A minibinder for a DUF6471 domain-containing protein

The target, a DUF6471 domain-containing protein from Alphaproteobacteria, had this sequence: MPEAMIAQRSLPPKPEARKDNPINAQFEDKAKALLRYAMVQKGVGVEELAARLNEMGVQISAGGLANKISRGGFSSAFLLQCMEAMGINLAPLPR

The starting binder, 86 residues long, was: SFTREILEDFLDQMMEANRIIKEGGYDPSYLEEYREIVDMYDRYQQLFKEYLKEYPESELLELLIKFIQPNMDELQNLIDTIEANQ

Predicted starting complex, target first:
């Protein structure tokens, strides 16, 4: 049980590295949230997205894609490849 | 005009913003940086709204605008929480 969450009402003077900080849970994974949001909007799951990426010449397994999404921090180029694979209109960006 | 470079700059700043928020948490010394991040989100959202007028068919621009709003709102709530406890 993360006891530190109960103690957060006392305003600490200096932040420490706090792995159980509730702010991390709230704001964590924002970079990957955009990709996941797009996947929900288009109804495209990880297996289908991986298949479409391979059709575009991006070699990745469904498991590899799932890991890459879960870790976050992927490049904007990769994000745009995923959006293109999902059929998202990228105007005015070139293909 | 809206370019890949503008999108990449935004995404880089969004990722850096997330790192800063995770680092600072509820520390009041981060309030000024948090306010700058809210301003960055607002400026990009307005910029993307202007581009959407020129490219109303753009699903990417609409998605970016919609995605920014809850991120900006959540950070403003964090700021308000920290300020309420000062």

The site combined a largely nonpolar helical surface of the target (including L34, Y37, L80 and M83) with its C-terminal loop, I88 to L93. The binder met it with its first and third helices and two loop segments. All structures and binding outcomes here were computed, not measured. Each candidate was made from, and compared with, the best design so far, called the parent.

The first candidate was E57P + E74Y. Binder loop residue E57 lay against target A91, while E74, in the third helix, had no steady contact. Put simply, the pair was predicted to bind less tightly, and it was dropped. No reliable pose emerged. Proline may have strained the loop, but neither substitution was tested alone.

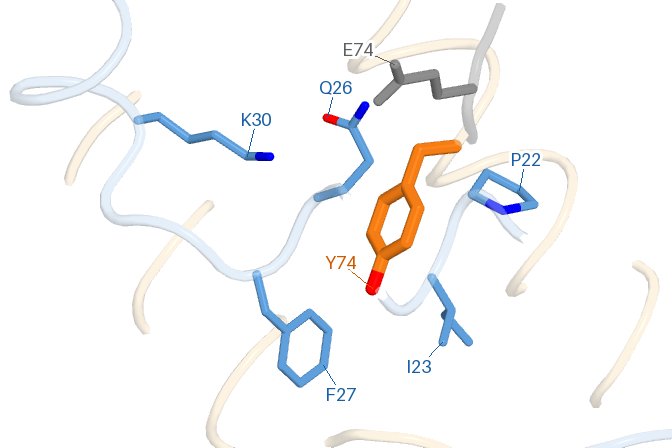
E74Y near target Q26, F27 and K30, with the old side chain gray, the new one orange and target residues blue. In every panel, a dashed line is a polar contact in that particular model; a bond that most other predictions lack is treated as absent in the text.

E57G + F67M changed the same loop residue along with binder F67, which rested on target A33 and L34 from the third helix. With both present, the predicted hold loosened greatly, and the model could not place the binder with confidence. A floppier loop or the loss of a flat aromatic surface could have been responsible.

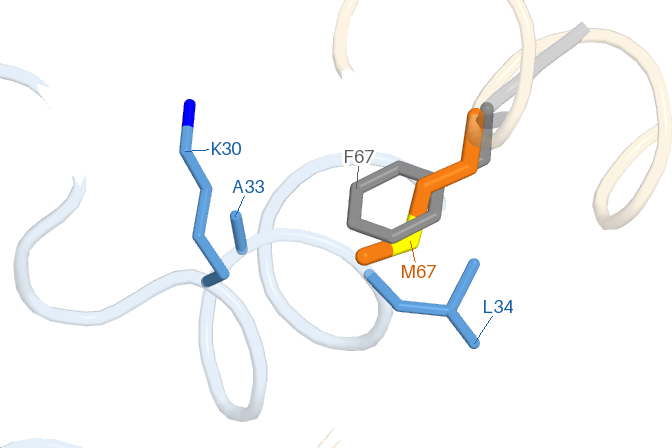
F67M, laid onto the parent's pose, with target K30, A33 and L34.

Y55H replaced a binder loop tyrosine that lay against target P92. According to the model, it likely enhanced binding, and it became the parent. Histidine kept the contact, as flat rings often do with proline, but the contacts did not explain its advantage.

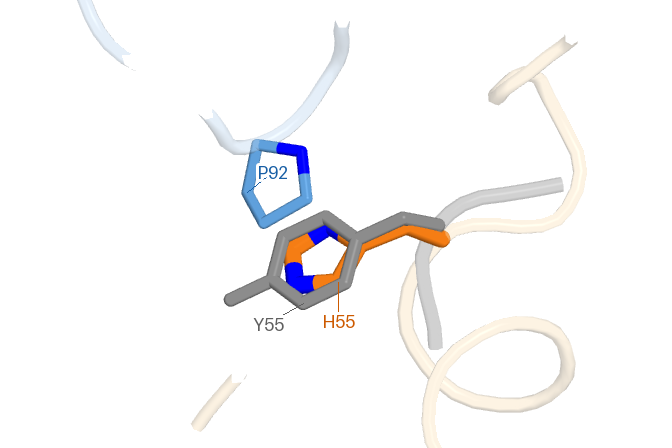
Y55H with target P92, the old binder laid onto the new pose.

In M15T + K66I, binder M15, in the first helix, had grazed target D29 and K30, and K66, in the third, had grazed target Y37. For predicted binding the pair was beneficial, and both were carried forward. The pose shifted, T15 still only brushed its neighbors, and I66 settled against Y37, while binder L63 traded target A38 for I88. Closer packing on the tyrosine may have helped, though the credit could not be divided.

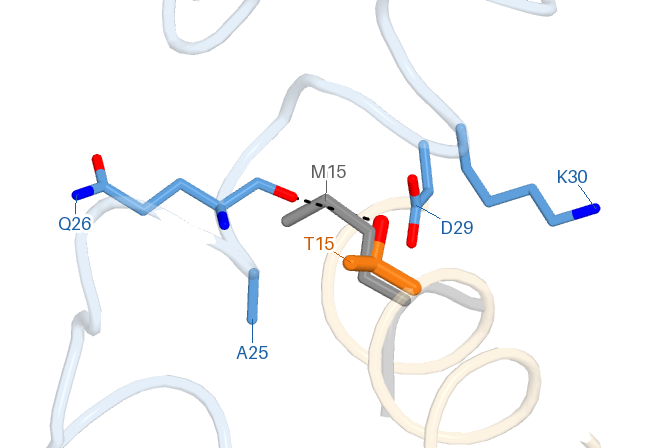
M15T near target D29 and K30, the old binder laid onto the new pose.

E8T shortened a first-helix glutamate that, in this parent, only skimmed target S76. In short, the binder was predicted to stick much as before, so the parent stayed. Threonine hydrogen-bonded to S76, and a shifted pose brought binder R19 and K22 against target F27. An exposed hydrogen bond often gains little, since it replaces bonds to water.

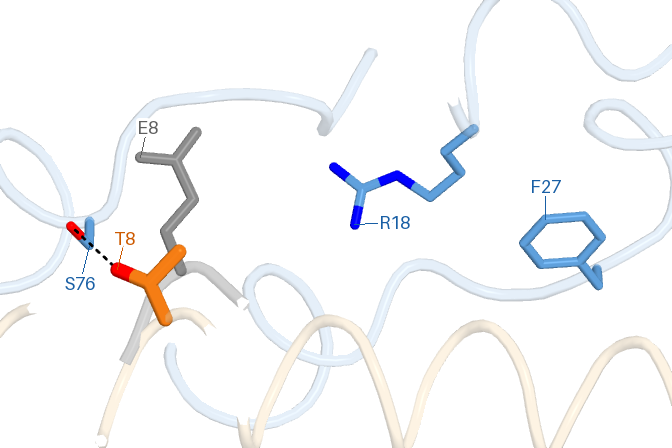
E8T with target R18, F27 and S76.

E33Y altered a second-helix glutamate that packed against target K14 and formed a salt bridge with it. With tyrosine there, the modelled grip held about level, and the substitution was not kept. The ring lay along target P12, K14 and P15 and hydrogen-bonded to the backbone of P13, perhaps just repaying the lost charge pair.

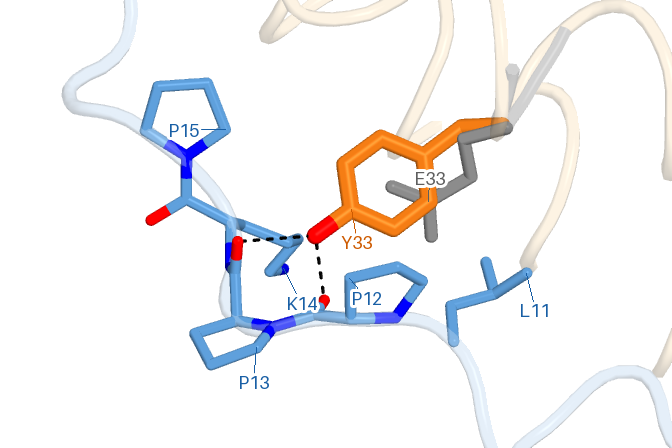
E33Y beside target L11 to P15, the old binder laid onto the new pose.

Q46R changed a second-helix residue with no steady target contact. The model suggested little effect on binding, and the parent remained. Arginine found no partner either, although the pose shifted and binder L63 moved from target I88 to L34 and A38.

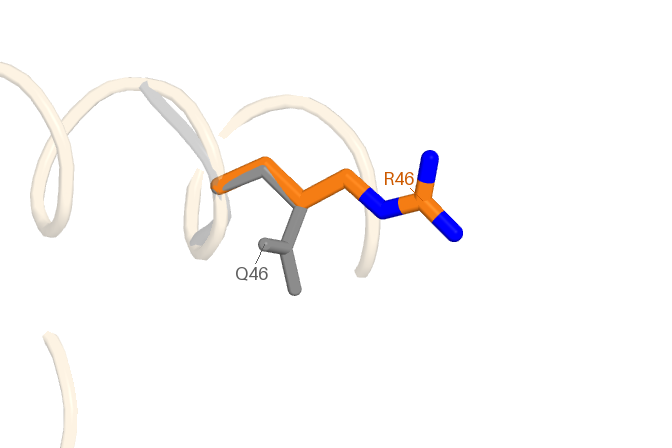
Q46R, the old binder laid onto the new pose, with no target residue close enough to draw.

T15E put a charge on the binder where threonine brushed target D29 and K30. As far as predicted binding went, it was detrimental and was discarded. Glutamate lost even that light contact. Repulsion from D29 may have outweighed any attraction to K30.

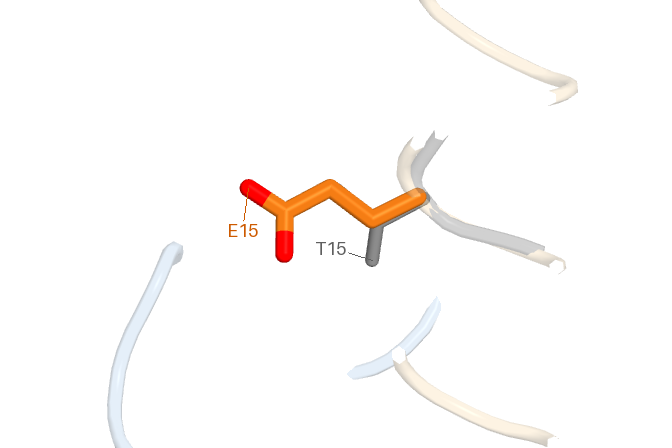
T15E, the old binder laid onto the new pose, with no target residue within drawing range.

D12I made a first-helix position nonpolar where aspartate had no lasting target contact. Simply put, predicted binding was about as tight as before, and it was not adopted. Isoleucine also reached nothing, so presumably buried no useful surface. Binder L63 again exchanged target I88 for L34 and A38.

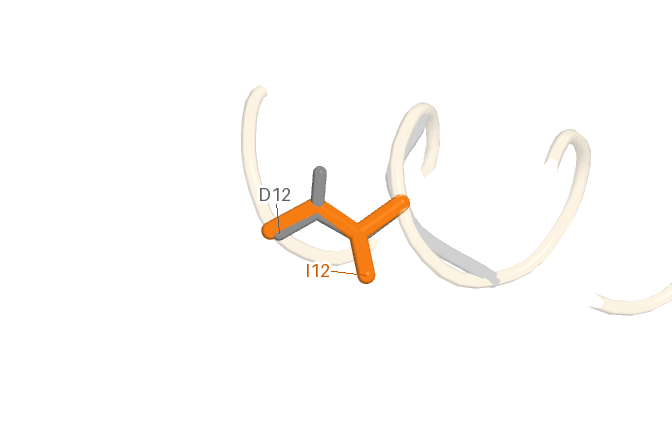
D12I, the old binder laid onto the new pose, with no target residue near enough to show.

F2Y added a hydroxyl to the phenylalanine near the binder's N-terminus, which packed against target P92 and L93. Once it was present, the computed hold loosened sharply, and the parent was retained. Tyrosine made no steady contact, and new packing by binder T3, R4 and L11 on target P92, L93 and L79, respectively, did not compensate. The nonpolar niche probably could not accommodate a hydroxyl.

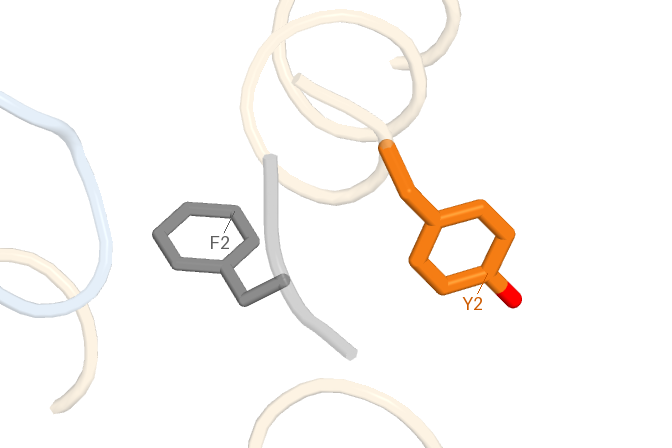
F2Y, the old binder laid onto the new pose, with no target residue close enough to draw.

E57D shortened the binder loop glutamate, which now made a backbone hydrogen bond to target N89 besides touching A91. By the model's account, binding likely changed little, and the parent stood. In a shifted pose, aspartate kept the hydrogen bond but left A91, suggesting that this packing was dispensable.

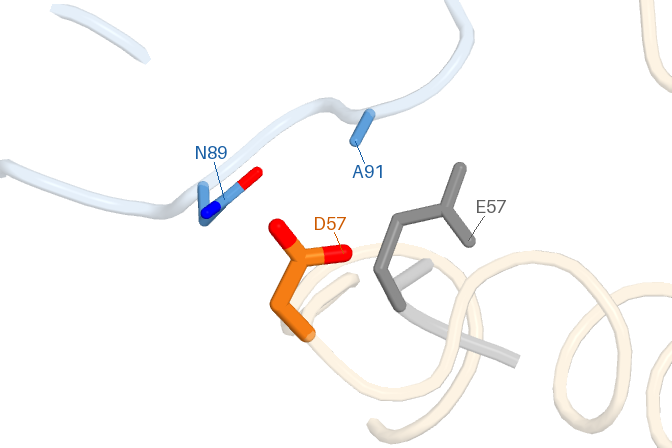
E57D with target N89 and A91.

F2H + E59Q changed the binder's contact with target P92 and L93 together with E59, at the start of the third helix. That glutamate formed a salt bridge with target K42, packed on I88 and N89, and hydrogen-bonded to the N89 backbone. For predicted binding the pair was severely detrimental and was rejected. No dependable pose was found. A more polar ring at position 2 could have sufficed, so the cost of neutralizing E59 remained unknown.

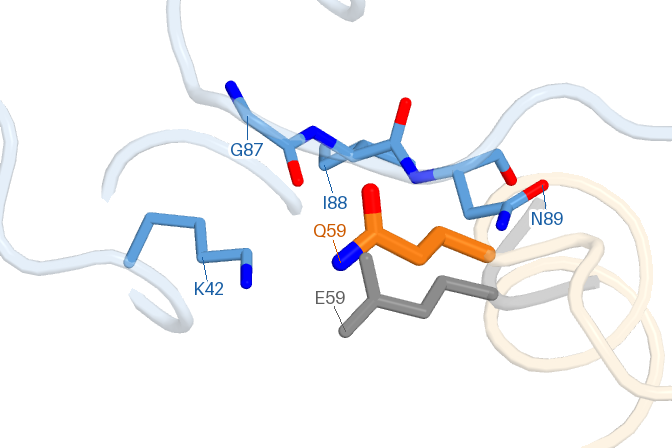
E59Q, laid onto the parent's pose, with target K42, G87, I88 and N89.

I66D placed an acid where the binder's isoleucine lay against target Y37. Put plainly, it was predicted to make the binder stick more tightly, and it became the parent. Aspartate still packed on Y37, so that contact evidently did not need a nonpolar residue. Binder L63 left target I88 for L34, A38 and Q41, but much of this move had also occurred in neutral candidates. Negative charge may have suited a target helix bearing R36 and K42, although no new salt bridge appeared.

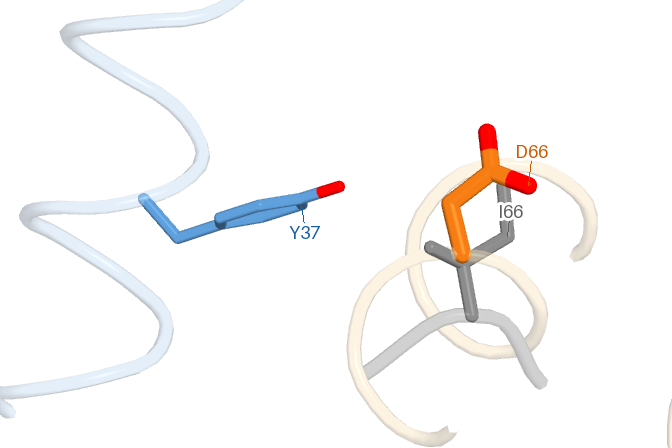
I66D with target Y37.

F2D exchanged the binder ring on target P92 and L93 for a small charged group. With it in place, the predicted hold slackened greatly, and it was dropped. Aspartate made no steady contact and the pose shifted. Binder T3 reached target L93, but binder S58 lost its packing on A91, and L63 lost Q41 and M83. Phenylalanine had apparently helped to seat the wider interface.

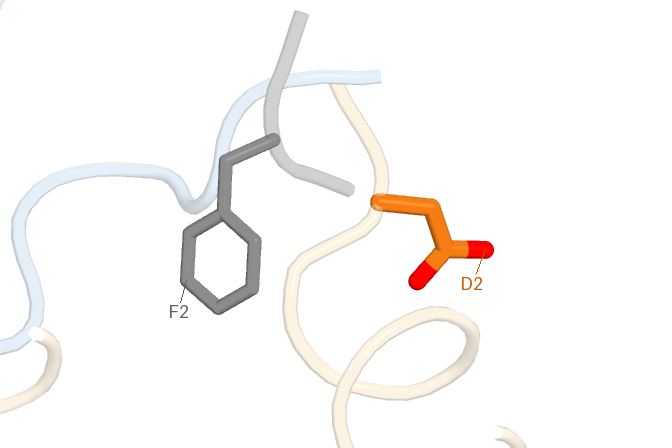
F2D, the old binder laid onto the new pose, with no target residue within drawing range.

T15S removed a methyl group from the binder threonine, which now packed on target K30. The model indicated no real effect on binding, and threonine stayed. Serine kept the packing and added a hydrogen bond to the K30 backbone, so either small hydroxyl side chain seemed adequate.

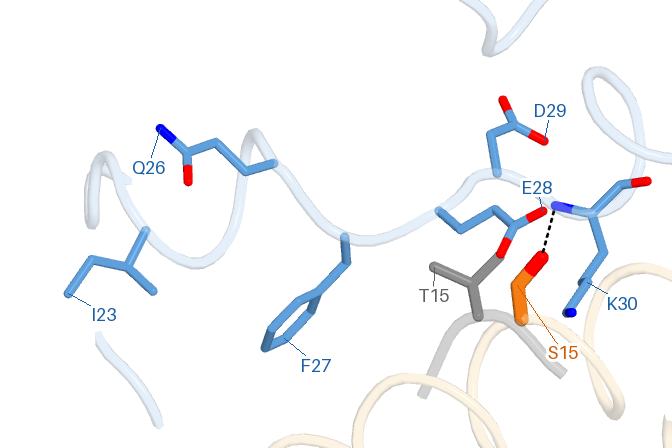
T15S with target I23 and Q26 to K30.

L47I rebranched a second-helix leucine that grazed target E3. In terms of predicted binding it was neutral and was not kept. Isoleucine packed against target P2, M5 and I6, but this N-terminal segment may have been too mobile to reward the contact.

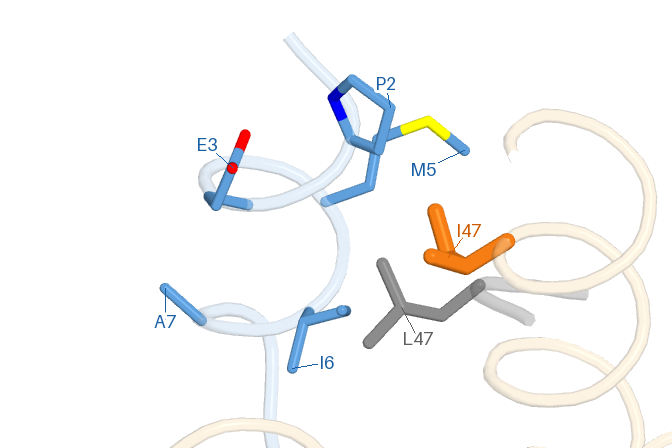
L47I with target P2, E3, M5, I6 and A7.

The best design was thus the I66D candidate, which differed from the start by M15T + Y55H + K66D. It was predicted to bind far better than the start, with a confidently modelled interface. Its sequence was: SFTREILEDFLDQMTEANRIIKEGGYDPSYLEEYREIVDMYDRYQQLFKEYLKEHPESELLELLIDFIQPNMDELQNLIDTIEANQ

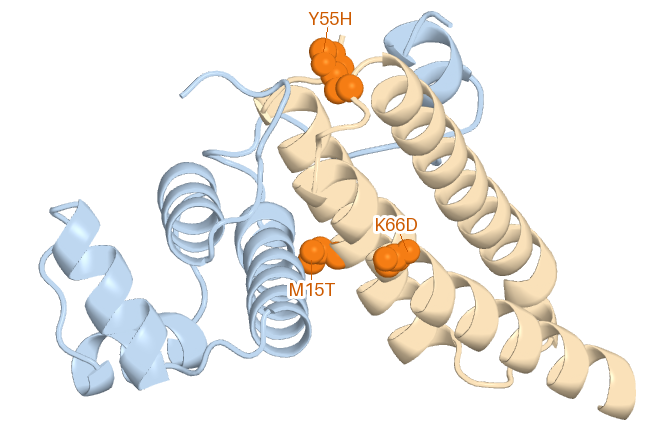
The final complex, with the target pale blue, the binder pale orange and the substituted side chains as orange spheres.

Overall, the predictions favored phenylalanine at binder position 2, against target P92 and L93, with histidine at 55 also on P92. Binder residues 57 to 60 gripped the target loop through backbone hydrogen bonds to N89 and A91. Binder L11, L60, L63, L64 and F67 supplied nonpolar cover for the surface around target L34, Y37, M83 and L90, though none was varied alone. Aspartate was preferred at binder position 66, beside target Y37, and threonine or serine at 15, beside target K30. The predictions argued against polar groups at position 2, glutamate at 15 and, less certainly, proline or glycine at 57, while extra contacts at the rim brought no clear gain.